# Side-chain replacements in a nanobody designed against HicA

The target was the toxin HicA from Pseudomonadota: MNPEKTLIAVTSGKGVVSFSDLRRLLEGLGFRLARVSGSHHIYVHPSIPRPINIQSKGKDAKPYQVRQLRDIIKEFGLRLEE

The starting nanobody, numbered sequentially along its chain, was: QVQLQESGGGLVQAGGSLRLSCAASGTIFSLSNMGWYRQAPGKERELVASILDVDSTYYADSVKGRFTISRDNAKNTVYLQMNSLKPEDTAVYYCAVEDLSTGGFFGGFDYWGQGTQVTVSS

Computed backbone of the complex, before any changes:
């Protein structure tokens, strides 16, 4: 799924979001993968004060993870980058 | 539990420099973000700087170019080099450590030091 469609799914709160699509969306929003330790994928963003931990279990993100990302996108006004 | 001890605060004239240190003891986290907050009287505590590693740092706009955060993982110590200090930098500075091994997106800073006073006179 391209990052634009994933962004719509995350912000609307509808649909299933795979961790693969979530990670692509994070990169499109300007996050950089800073560290991998086991299932933990730690992302950083220059405009966000604290790192984000994406811990994948199974194929798809859980609803609470999608909601947390939606809230981050809204709070910090994140937009897809080119 | 993690215990945090700040040092290096004090009184300094405007334009001067101070270096804060914070040593962490107790349980060592495999994944941690370390940082410095400050709180001036009557104001809310604000994040000054944080560090995951040398390539992954954050600075508040008010301190960019003047403050540098670093960490020594072998000593479990985080440093804040504060240059070109201004009276508005006067505050109690708190060390904080965030355990990133939890499963949430934001864990918050989980552990706090007792603070060290920095006073910048004009």
């Amino acid at each position: 799924m391209n990052p634009e469609k994933t962004l719509i799914a995350v912000t609307s709160g509808k649909g299933v979001v795979s961790f693969s699509d979530l990670r692509r969306l994070l990169e499109g929003l300007g996050f950089r993968l800073a560290r991998v330790s086991g299932s933990h994928h730690i992302y950083v963003h220059p405009s966000i004060p604290r790192p984000i931990n994406i811990q994948s279990k199974g194929k798809d993100a859980k609803p609470y993870q999608v909601r947390q990302l939606r809230d981050i996108i809204k709070e910090f006004g994140l937009r897809l980058e080119e | 539990q993690v215990q945090l001890q700040e040092s290096g605060g004090g009184l300094v004239q405007a334009g001067g420099s101070l270096r804060l240190s914070c040593a962490a003891s107790g349980t060592i986290f495999s994944l941690s973000n370390m940082g410095w907050y400050r709180q001036a009287p009557g104001k809310e505590r604000e994040l000054v700087a944080s560090i995951l590693d040398v390539d992954s740092t954050y600075y508040a706009d008010s301190v960019k170019g003047r403050f540098t955060i670093s960490r020594d993982n072998a000593k479990n110590t985080v440093y804040l080099q504060m240059n070109s200090l201004k009276p508005e930098d006067t505050a109690v500075y708190y060390c904080a450590v965030e355990d990133l091994s939890t499963g949430g997106f934001f864990g918050g800073f989980d552990y706090w030091g007792q603070g060290t006073q920095v006073t910048v006179s004009s």

All structures and binding changes here come from computational predictions, not measurements.

## L52F

The first replacement put phenylalanine in place of binder L52, a CDR2 residue resting against target R35. L52F was expected to strengthen the complex, and this variant became the working design.

The ring kept R35 and reached target A34, I42 and P51, so broader coverage of this largely nonpolar patch probably helped. Elsewhere, binder G107 gained a backbone hydrogen bond to target R50, while binder F106 lost target I48.

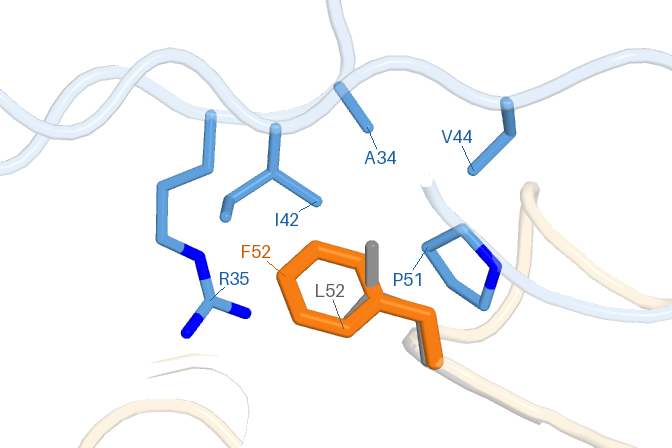
L52F beside target A34, R35, I42, V44 and P51, with the old side chain gray, the new one orange and target residues blue. These views use one predicted model apiece and draw its polar contacts as dashes; the description keeps to bonds found in a majority of the models.

## F52Y

F52Y added a hydroxyl to the ring lying against target A34, R35, I42 and P51. Computationally, this variant bound less favorably than the working design, so F52 stayed.

No reliable pose emerged. The patch may accommodate a hydroxyl poorly, but there were no contacts to check that against.

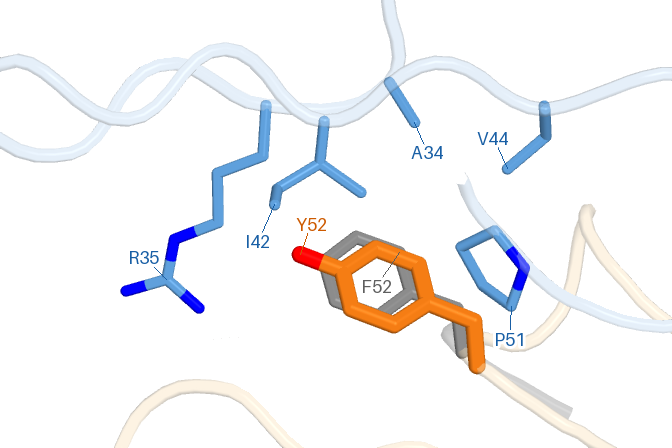
F52Y with target A34, R35, I42, V44 and P51.

## L31I

In CDR1, binder L31 touched target S37, H40 and I42. Exchanging it for isoleucine was predicted to make binding weaker, and leucine was retained.

I31 held H40 and I42 but lost S37, and binder L100 slipped off target I42. Moving the branch toward the backbone apparently spoiled the fit.

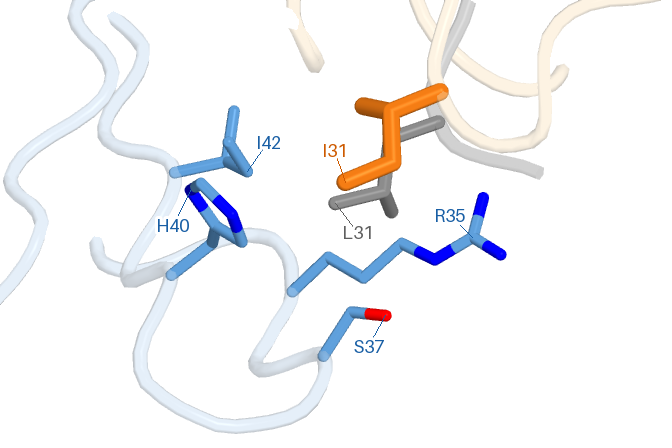
L31I with target R35, S37, H40 and I42.

## E98Q and F106Y

Two CDR3 replacements came together: E98Q, where glutamate only grazed target R50 and P51, and F106Y, where phenylalanine lay against target I52 and I72. The pair was expected to strengthen the complex, and both entered the working design.

Q98 remained peripheral. Y106 kept I72 and traded I52 for target I48 and R50, while binder F105 lost a backbone hydrogen bond to target Q68. Tyrosine plausibly suits this mixed nonpolar and charged surface, though neither replacement was tested alone.

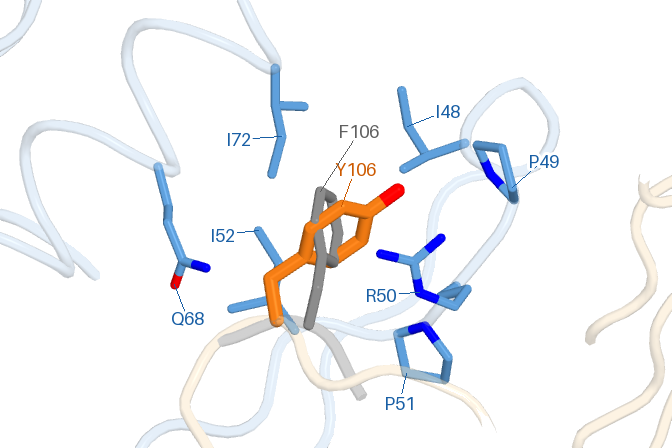
F106Y among target I48, P49, R50, P51, I52, Q68 and I72.

## S56A and F105R

S56A changed a serine that hydrogen-bonded to target R32 and touched V44. F105R replaced a ring seated among target L22, I52, I54, Q65, Q68 and L69, at a position whose backbone paired with that of target N53. In the model, the variant bound far less favorably and was dropped.

A56 kept only V44, and R105 found no lasting contact. Swapping a well-packed ring for a charge was probably costly, but the lost serine bond may also have mattered.

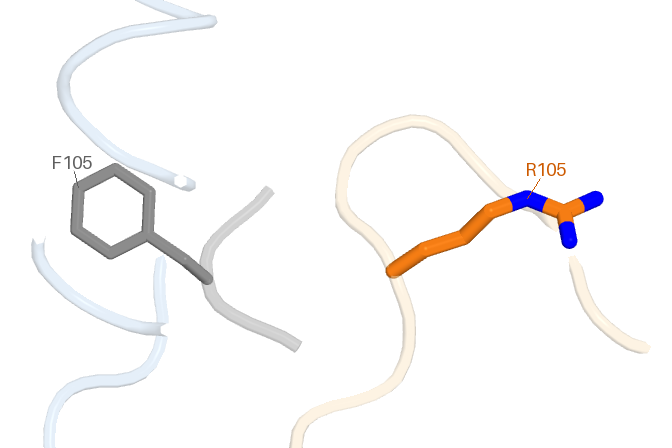
F105R, with the old binder laid onto the new pose and no target residue near enough to draw.

## L31V and G108R

L31V shortened the leucine touching target S37, H40 and I42, while G108R replaced a glycine that brushed target R50. Together they were predicted to make binding much weaker, and neither was kept.

V31 reached only I42, and R108 had no stable partner. Lost packing would fit the L31I result, and a positive charge near R50 could have added repulsion.

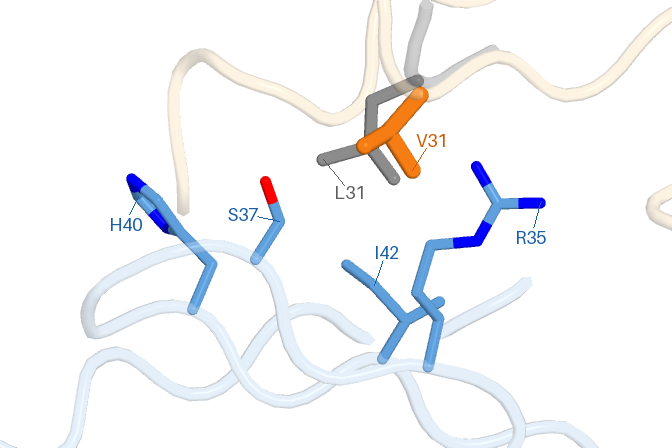
L31V with target R35, S37, H40 and I42.

## F52W

Binder F52, now against target A34, R35 and I42, was enlarged to tryptophan. F52W was expected to weaken the complex greatly, so the working design stood.

W52 lost A34, and binder L31 lost target I42. Taken with F52Y, this suggested little tolerance for anything larger than phenylalanine.

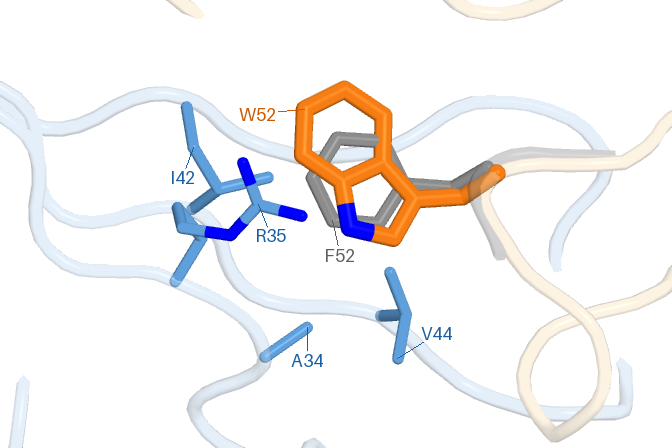
F52W with target A34, R35, I42 and V44.

## Y58H and F105W

Y58H altered the CDR2 tyrosine lying along target loop residues S47, I48 and P49. F105W enlarged the ring lodged between the target's I52 strand and Q68 helix. Computationally, the variant bound less favorably than the working design and was set aside.

H58 lost I48. W105 preserved the backbone pairing and picked up packing with target F19 and N53, but gave up I52, Q68 and L69. New hydrogen bonds from binder S30 and N33 apparently did not offset the disturbance at one or both sites.

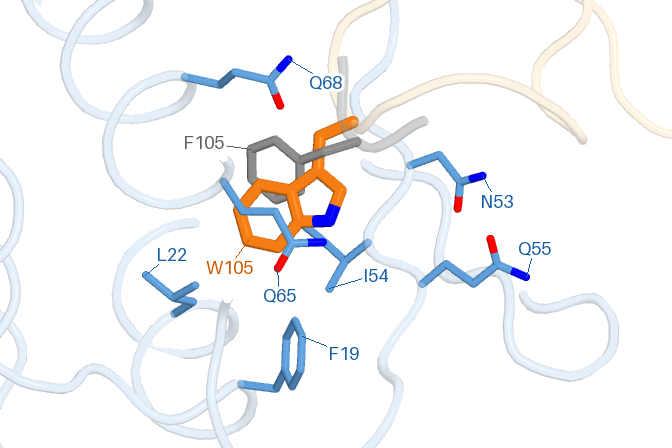
F105W among target F19, L22, N53, I54, Q55, Q65 and Q68.

## S50W and F105H

Binder S50, hydrogen-bonded to the backbone of target P49, became tryptophan, and F105, in its pocket between strand and helix, became histidine. Predicted binding was much weaker, and both were discarded.

The model could not place this variant with confidence. Crowding at position 50 and greater polarity at 105 were both possible causes.

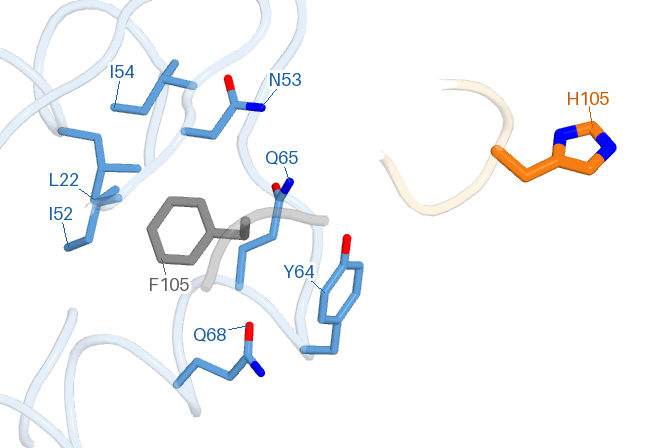
F105H laid onto the earlier design's pose, with target L22, I52, N53, I54, Y64, Q65 and Q68.

## G108D and F109Y

G108D and F109Y both bordered target R50, which the glycine skimmed and the phenylalanine leaned on. The pair was expected to leave the complex about as stable as before, and was not adopted.

D108 formed a salt bridge with R50, and Y109 maintained the ring contact. The bridge may have repaid little more than the cost of stripping water from its charges.

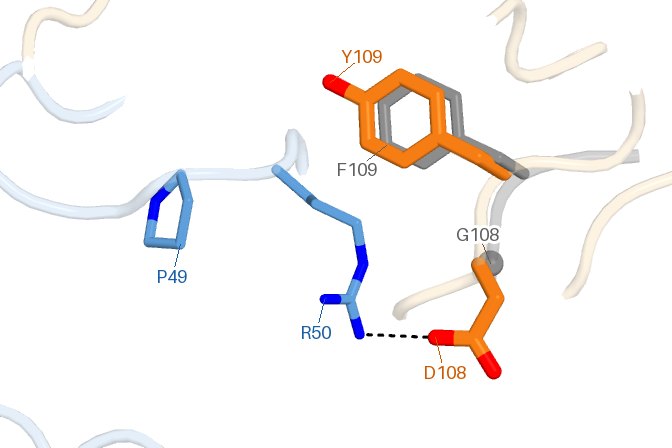
F109Y and G108D beside target P49 and R50.

## Y106T

Y106T removed the ring that spanned target I48, R50 and I72. The computed binding was far less favorable, so tyrosine stayed.

T106 packed only against target Q68. Binder Y58 also lost target I48, and F105 lost its backbone bond to target N53, suggesting that the tyrosine helped position its neighbors.

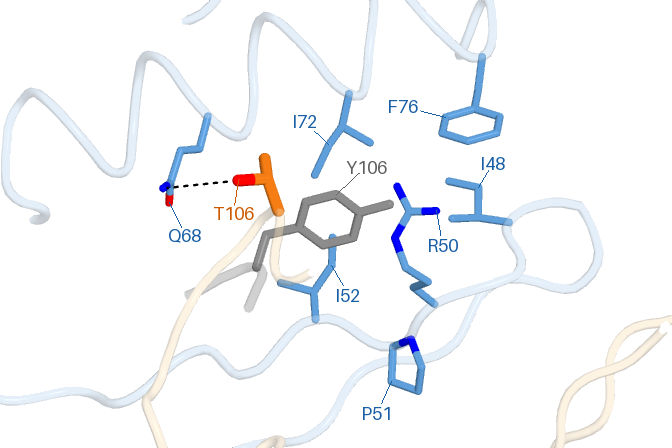
Y106T among target I48, R50, P51, I52, Q68, I72 and F76.

## G104Y and Y106T

Here Y106T, again removing the ring from target I48, R50 and I72, was combined with G104Y, at a glycine scarcely touching target N53. The combination was predicted to make binding much weaker than in the working design and was rejected.

Y104 reached target Y64, but T106 made only glancing contacts, and binder F105 lost target L22 and the N53 backbone bond. The new ring evidently could not make up for a threonine already damaging alone.

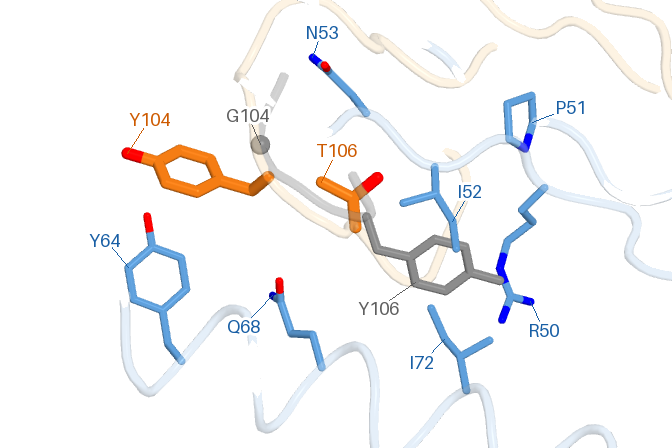
Y106T and G104Y with target R50, P51, I52, N53, Y64, Q68 and I72.

## D53Q and F105I

D53Q neutralized a binder aspartate on the fringe of target A34 and R35, while F105I took the ring out of the pocket beside target I52 and I54. These replacements were expected to weaken the complex greatly and were not retained.

Q53 stayed marginal. I105 kept the backbone pairing and gained a backbone hydrogen bond to target Q68, but lost L22, Q65 and L69. Isoleucine probably underfilled the pocket, although removing a negative charge near R35 could have contributed.

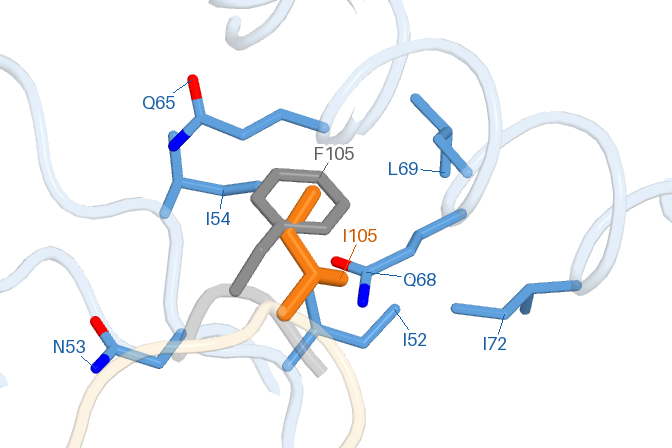
F105I among target I52, N53, I54, Q65, Q68, L69 and I72.

## L100P and G107R

L100P changed a leucine that contacted target I42 and P51 and bonded through its backbone to N53. G107R changed the glycine whose backbone bonded to target R50. Computationally, the variant bound far less favorably, leaving the working design unchanged.

There was no dependable pose to interpret. Proline restricts the backbone and glycine permits unusual turns, so either replacement might have distorted CDR3.

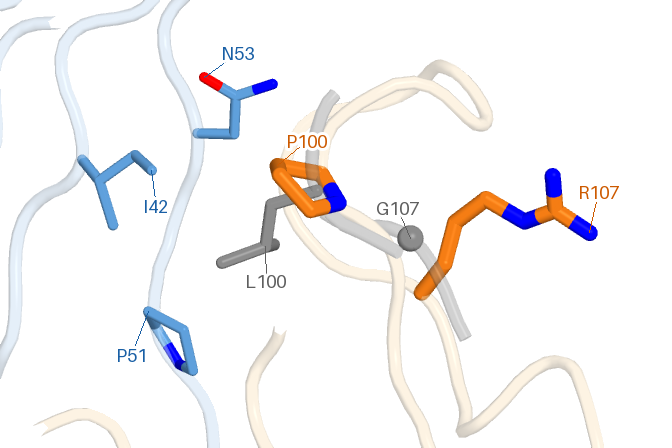
L100P and G107R with target I42, P51 and N53.

## F52L and G104R

F52L restored leucine where the ring had covered target A34, R35 and I42, and G104R replaced the glycine just touching target N53. Together they were predicted to make binding tighter, and this became the working design.

The contacts did not explain the gain. Both new side chains only grazed the target, binder S50 lost its bond to target P49, and binder Y58 lost target S47. Neither replacement could be credited separately.

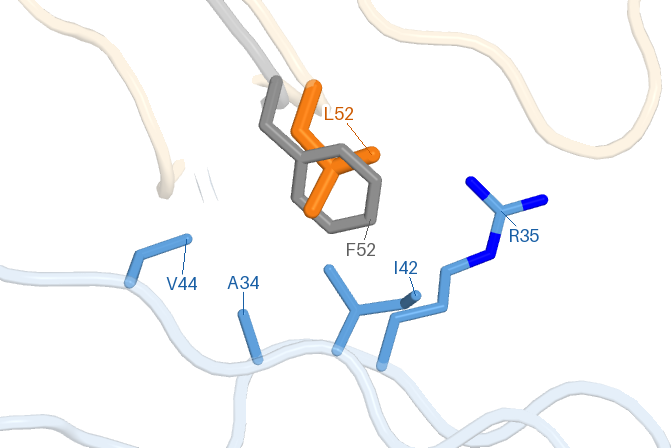
F52L with target A34, R35, I42 and V44.

## Y106L

Binder Y106, still against target I48, R50 and I72, was replaced with leucine. Y106L was expected to weaken the complex greatly, and tyrosine was kept.

L106 retained R50 and I72 and added target Q68, but missed I48, while binder F109 lost target R50. As with threonine, the ring's reach seemed to be what was missing.

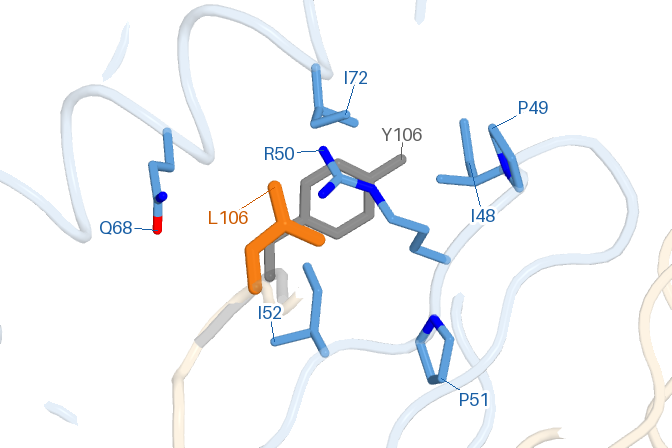
Y106L among target I48, P49, R50, P51, I52, Q68 and I72.

## The resulting design and what HicA favored

The best design was the variant made by F52L and G104R. It differed from the start by E98Q, G104R and F106Y, had a confidently modelled interface, and was predicted to bind far better.

Its sequence was: QVQLQESGGGLVQAGGSLRLSCAASGTIFSLSNMGWYRQAPGKERELVASILDVDSTYYADSVKGRFTISRDNAKNTVYLQMNSLKPEDTAVYYCAVQDLSTGRFYGGFDYWGQGTQVTVSS

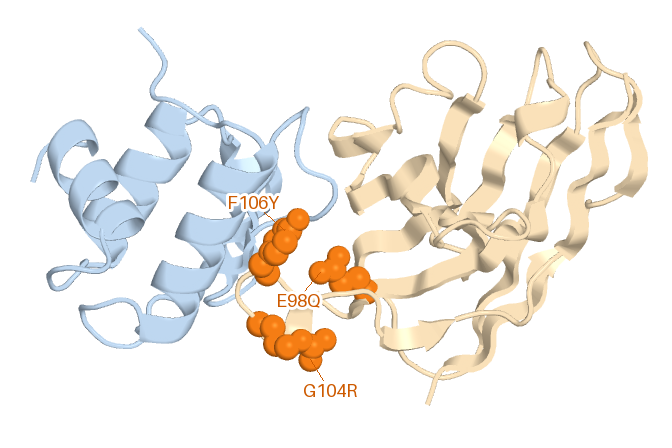
The final complex, with the target pale blue, the binder pale orange and side chains that differ from the start as orange spheres.

The predictions favored an interface built on two CDR3 aromatics. Binder F105 filled the pocket between strand and helix and paired with the backbone of target N53, while Y106 spanned target I48, R50 and I72. Every variant replacing F105 fared worse, though each carried a second change. Threonine or leucine at 106 was enough alone to cause a large predicted loss.

Around that core, the favored design placed leucines 31 and 100 against target I42, Y58 along target I48 and P49, and G107 and F109 beside target R50. Leucine or phenylalanine served at binder position 52, depending on the accompanying residues. Q98 and R104 were favored only within pairs and made little contact.

The predictions argued against β-branched residues at 31, tyrosine or tryptophan at 52, and giving up core packing for new contacts at the edge. Even the variant that added a salt bridge to target R50 brought no computed gain.